Side-chain replacements in a minibinder against a zinc ribbon domain-containing protein

An exposed helical leucine marked the binding site on the target, a zinc ribbon domain-containing protein. It lay in a nonpolar patch bordered by charged residues and a proline-rich loop.

Target sequence: MTSEAAVPPIEVPCPQCAVPVEPESLRCPSCREDLAALVRLRYAGRIDYNEALAAVRAGDDPSALVLLRRALAAEPGLLPARELLAAVEARLGV

Starting binder, 70 residues: NDVDEDDVRNKISKWMKAISETAPGKGKRPKVFRIRAKSKSGSSKDPYILIIIVSLENGVLRWRKRLRKA

Structure prediction before any mutation:
Amino acid sequence: MTSEAAVPPIEVPCPQCAVPVEPESLRCPSCREDLAALVRLRYAGRIDYNEALAAVRAGDDPSALVLLRRALAAEPGLLPARELLAAVEARLGV
Amino acid sequence: NDVDEDDVRNKISKWMKAISETAPGKGKRPKVFRIRAKSKSGSSKDPYILIIIVSLENGVLRWRKRLRKA
Repeated sequence: MTSEAAVPPIEVPCPQCAVPVEPESLRCPSCREDLAALVRLRYAGRIDYNEALAAVRAGDDPSALVLLRRALAAEPGLLPARELLAAVEARLGV
Repeated sequence: NDVDEDDVRNKISKWMKAISETAPGKGKRPKVFRIRAKSKSGSSKDPYILIIIVSLENGVLRWRKRLRKA
């Protein structure tokens, strides 16, 4: 299975049906409405953090820096992003 | 046109509530939501797309809508 930090929580209720989104499809299981935009709005910080983590693993600290700053602008309390940002900034000397 | 206007109004209300409850920090890009909307006949095929465009301007959530045939 993937890393725990890489998977956003899947607790977005459908605005029309009040049932939780299907985690793989990002669709309401009842009305089948595409909830991807709402999920992305809700978890924008975690999505950017996961992309930043992938960039760090690929050795691309400059891309990770942009993504981490964006993640924290969206979710200032995202502790793993704060910790990774500090490490990336130290490596880049910023 | 034959759009179910009550359906559209109800969807705007429910989606704007969910968006405002979920709206995070600052962002300059508008967020776009595409939602299927019914005709008055109530067929299982939802022939309209309700487009809600949301932006955050000076801390104020602003939005507009467009409706088109799918």

That leucine, target Leu41, initially met binder Ile19 and Thr22 on the first helix, and Lys31 and Phe33 on the first strand. Binding was never measured, and all structures and outcomes described here were computed. Each candidate was made from, and compared with, the best design so far, called the reference.

(1) With A18L in the helix and F33N and R36V in the strand, predicted affinity fell sharply. No reliable complex was modelled. Binder Phe33 had covered target Ala37, Leu38 and Leu41, a surface ill suited to polar asparagine, but its loss could not be separated from the other replacements.

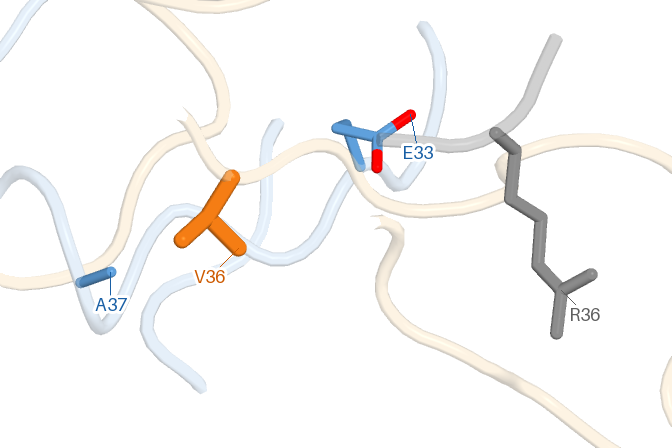
R36V overlaid on the reference pose near target Glu33 and Ala37, with the old side chain gray, the new one orange and target residues blue. Only one of the repeated predictions is pictured each time, with dashes for its possible hydrogen bonds; the description keeps to bonds found in a majority of the models.

(2) The helix replacements A18I and T22Y raised predicted affinity and were carried forward. Binder Ile18 kept alanine's contacts with target Pro15 and Leu38, while Tyr22 added target Leu38 to Leu41 and Arg42. The ring probably covered more nonpolar surface than threonine, although neither replacement was tested alone.

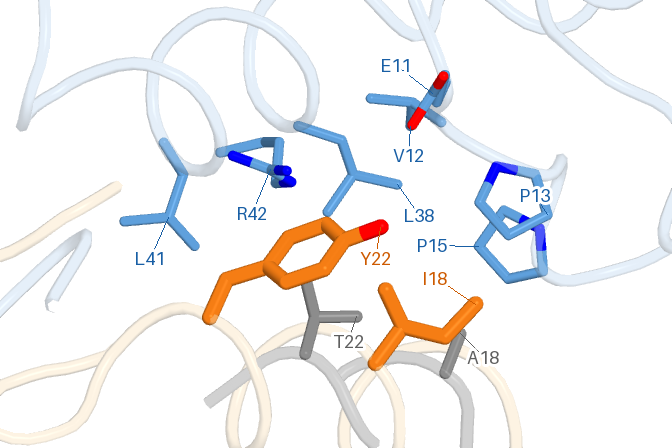
T22Y and A18I with target Pro15, Leu38, Leu41 and Arg42.

(3) Predicted affinity was higher with Y22W, K26L and V32I, and this candidate became the reference. Binder Trp22 retained tyrosine's partners and also reached Val12 and Pro13 in the target loop. At binder position 26, a hydrogen bond to the backbone of target Leu41 gave way to packing against that residue, while position 32 still only grazed target Ala37. Broader nonpolar coverage plausibly explained the joint gain.

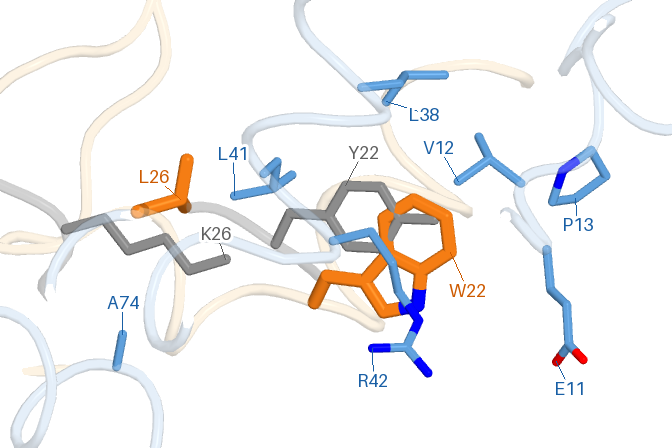
Y22W and K26L with target Val12, Pro13, Leu38, Leu41 and Arg42.

(4) The single helix replacement I19Y greatly lowered predicted affinity. Binder Ile19 had rested against target Leu41, and the tyrosine candidate could not be placed with confidence. A long ring with a polar tip may have been too bulky for this space.

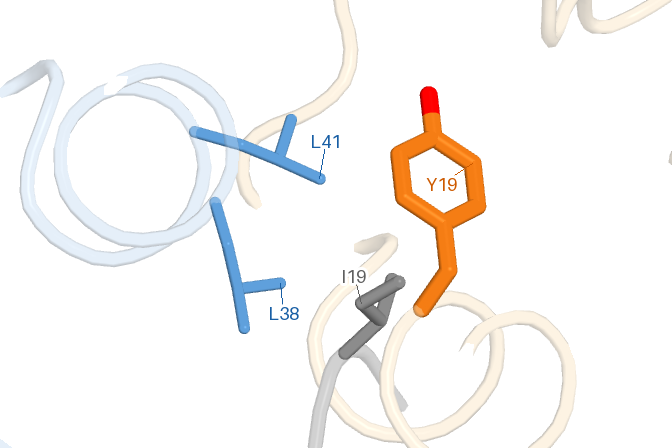
I19Y beside target Leu38 and Leu41.

(5) For K11Y, earlier in the helix, predicted affinity was far lower. Binder Lys11 had lain against target Gln16, and no dependable arrangement emerged with tyrosine. A flexible, charged side chain may have suited this polar edge better than a rigid ring.

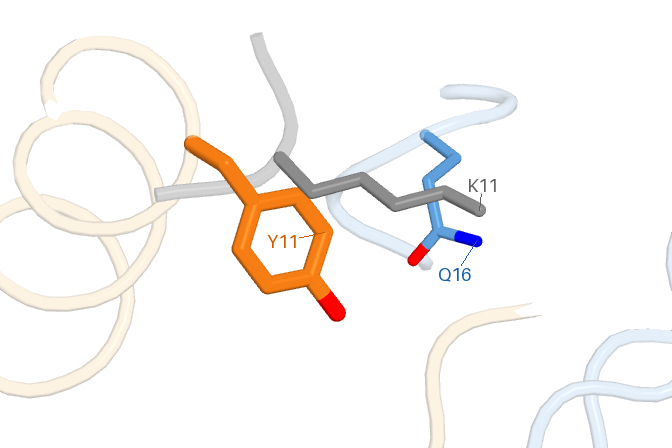
K11Y overlaid on the reference pose beside target Gln16.

(6) Combining W15R, W22Y and G25S in the helix produced a large fall in predicted affinity. Binder Trp15 had contacted target Pro15, Glu33, Leu35 and Leu38 and hydrogen-bonded to Gln16, whereas arginine kept only Pro15. Binder Tyr22 held only target Arg42, and position 25 remained marginal. Removing both broad indole rings from the nonpolar patch was the likely cost.

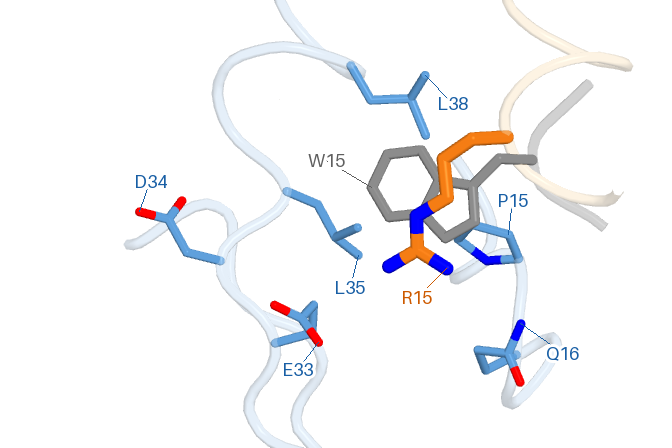
W15R with target Pro15, Gln16, Glu33, Leu35 and Leu38.

(7) With I32E in the first strand, predicted affinity rose, and the replacement entered the reference. Glutamate, like isoleucine, scarcely reached target Ala37, so its own contacts did not explain the gain. Neighbouring binder Phe33 regained contact with target Leu41, which suggested an indirect effect on how the strand sat.

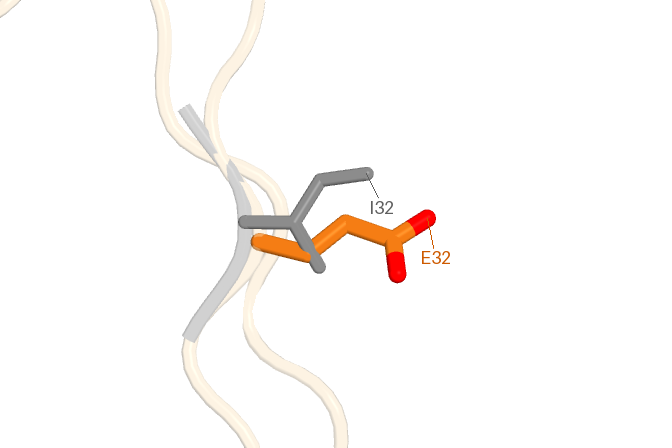
I32E on the binder, with no target residue near enough to be drawn.

(8) A candidate carrying G25I, L26V and I35S had much lower predicted affinity. Its position on the target was uncertain. In the reference, binder Gly25 skimmed target Leu41, Ala44 and Ala74, Leu26 leaned on Leu41, and Ile35 brushed Gln16 and Glu33. Adjacent beta-branched residues could have strained the helix or crowded the site, though serine's share was unknown.

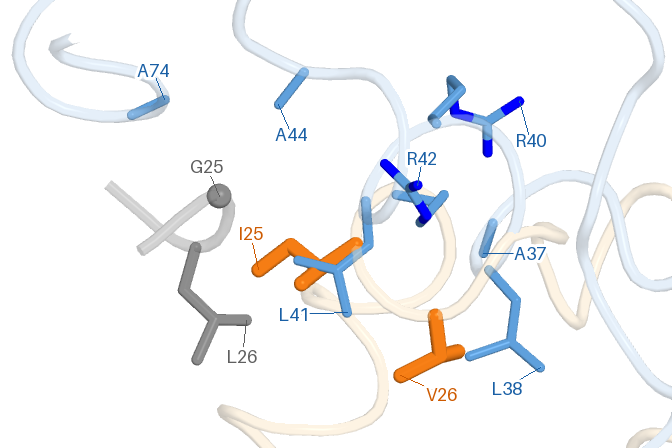
G25I and L26V overlaid on the reference pose near target Leu41, Ala44 and Ala74.

(9) Predicted affinity fell steeply with L26R and R36P. The model gave no trustworthy complex. Binder Arg36 had hydrogen-bonded through its backbone to target Glu33, and proline, which lacks an amide hydrogen and distorts strands, could have disrupted that link. Putting a charge in place of binder Leu26, against target Leu41, may also have contributed.

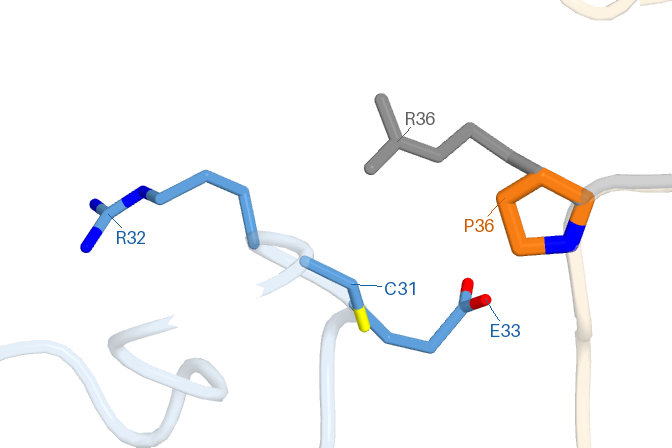
R36P overlaid on the reference pose near target Cys31, Arg32 and Glu33.

(10) Together, K14V, I18E and R34M left predicted affinity far lower. Binder Glu18 formed a salt bridge with target Arg42 but lost Leu38, while positions 14 and 34 kept their partners. Binder Trp15 also lost target Glu33, and Trp22 lost Val12 and Pro13. The new charge pair apparently failed to compensate for the disturbed packing.

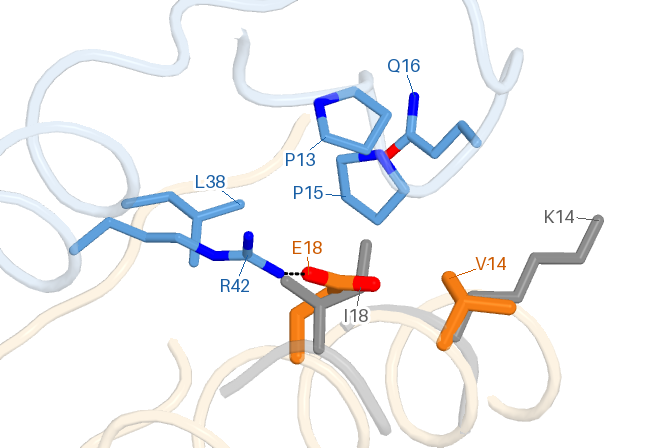
I18E and K14V with target Pro15, Leu38 and Arg42.

(11) After N10S and I18A, predicted affinity was essentially unchanged, and the reference was retained. Binder position 10 made no consistent contact with either side chain, and Ala18 still reached target Pro15 and Leu38. The tryptophans lost some packing, while binder Ile35 and Arg36 gained packing against target Glu33. Bulk at position 18 therefore seemed dispensable.

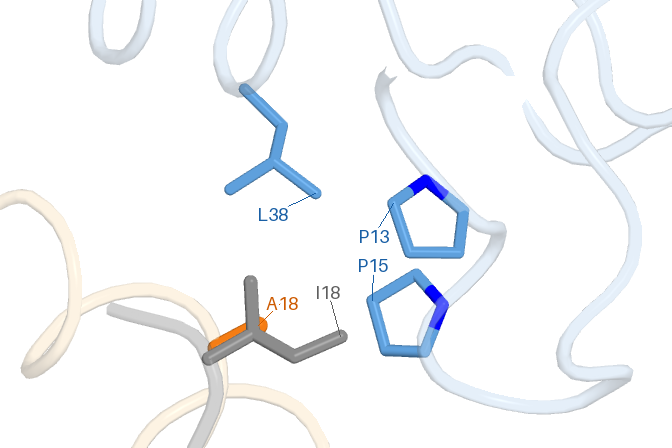
I18A beside target Pro13, Pro15 and Leu38.

(12) The replacements W15Y, W22Y and R66I lowered predicted affinity. Binder Tyr15 kept target Pro15 and Leu35 but lost Glu33, Leu38 and the hydrogen bond to Gln16, and Tyr22 no longer reached Val12 or Pro13. Position 66, on the binder's third strand, had no stable contact before or after. The smaller rings appeared to fill the site less completely.

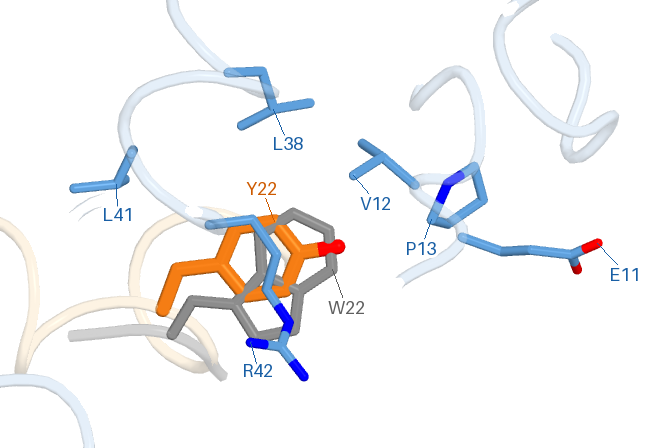
W22Y with target Val12, Pro13, Leu38, Leu41 and Arg42.

(13) Predicted affinity fell when W22V was paired with G25V. Binder Val22 retained only target Arg42, and Val25 merely brushed Ala74. Nearby packing shifted too: binder Ala23 met target Leu41 as Ile19 left it, and Pro24 parted from Ala74. Valine was probably too short to span the patch from position 22, although added bulk at 25 could also have mattered.

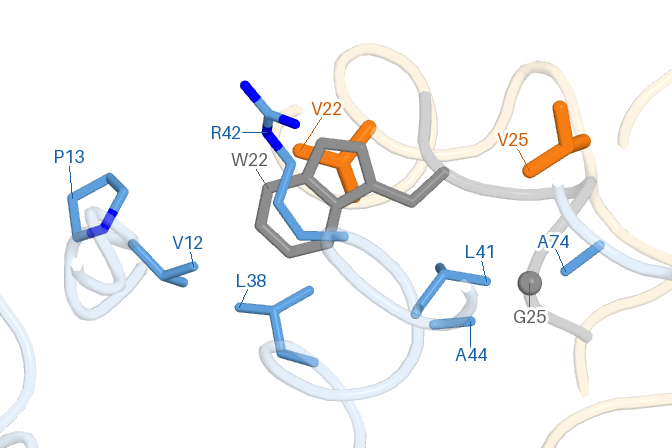
W22V and G25V with target Leu38, Leu41, Arg42, Ala44 and Ala74.

(14) On its own, I19L gave lower predicted affinity. Leucine only skimmed target Leu38 and Leu41, where isoleucine had packed against Leu41. Binder Trp15, Pro24 and Phe33 lost target Glu33, Ala74 and Leu38, respectively, though Ile35 gained Glu33. Because the two side chains are isomers, shape rather than size seemed to matter.

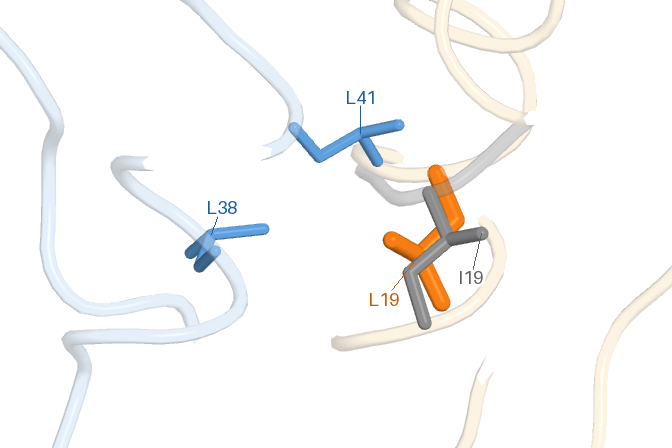
I19L beside target Leu38 and Leu41.

(15) With I19V and L26Y in the helix, predicted affinity was lower. Both new side chains still met target Leu41, but binder Trp15 lost target Glu33 and Pro24 lost Ala74. A smaller residue at 19 and a larger one at 26 may have reseated the helix, though neither effect was isolated.

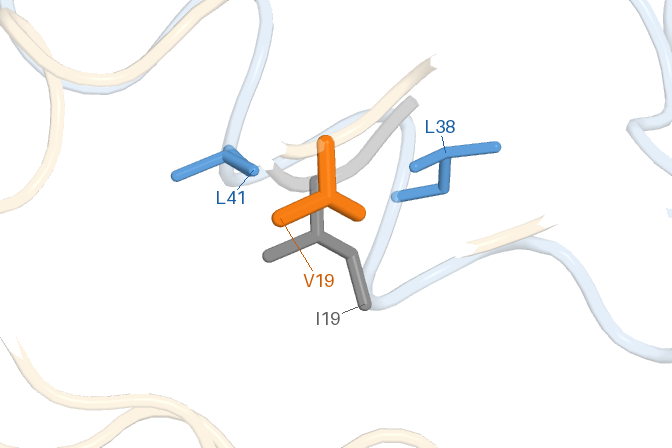
I19V beside target Leu38 and Leu41.

(16) The pair W15Y and W22Y brought a fall in predicted affinity. Binder Tyr15 again held only target Pro15 and Leu35, without the hydrogen bond to Gln16, while Tyr22 kept Val12 but missed Pro13. The ring replacements thus sufficed for a loss without the R66I of candidate 12, although their separate shares remained unresolved.

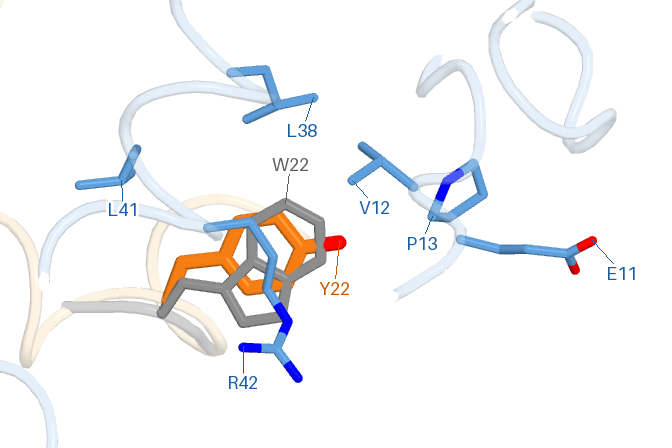
W22Y among target Val12, Pro13, Leu38, Leu41 and Arg42.

Candidate 7 was the best overall, differing from the start by A18I, T22W, K26L and V32E. Its predicted affinity was far higher than that of the starting binder, and its interface was modelled with confidence.

Final sequence: NDVDEDDVRNKISKWMKIISEWAPGLGKRPKEFRIRAKSKSGSSKDPYILIIIVSLENGVLRWRKRLRKA

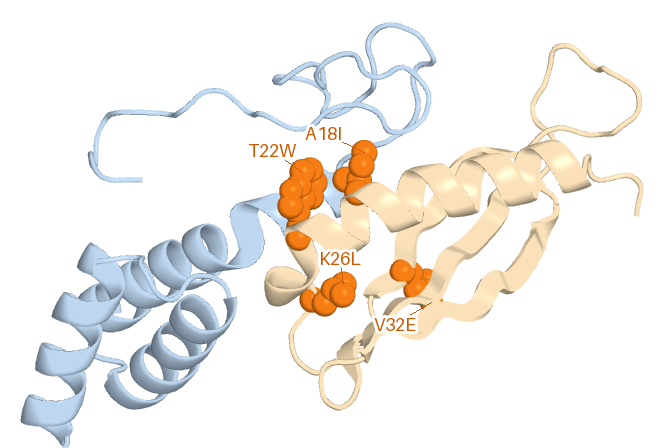
The whole final complex, with the target pale blue, the binder pale orange and side chains that differ from the start as orange spheres.

The predictions favored a binder that covered target Leu38, Leu41 and the proline-rich loop with well-fitted nonpolar side chains. Tryptophans at binder positions 15 and 22 spread most widely, with Trp15 also hydrogen-bonding to target Gln16. Binder Ile19, Leu26 and Phe33 surrounded target Leu41, and position 18 accepted alanine or isoleucine. At the edges, the predictions favored lysine at 11, glutamate at 32 and a backbone at 36 able to bond to target Glu33.

They disfavored tyrosine at 11 and tyrosine or leucine at 19. On the less direct evidence of combined replacements, they also argued against smaller or charged substitutes for the tryptophans, charge at 18, bulk at 25, asparagine at 33 and proline at 36.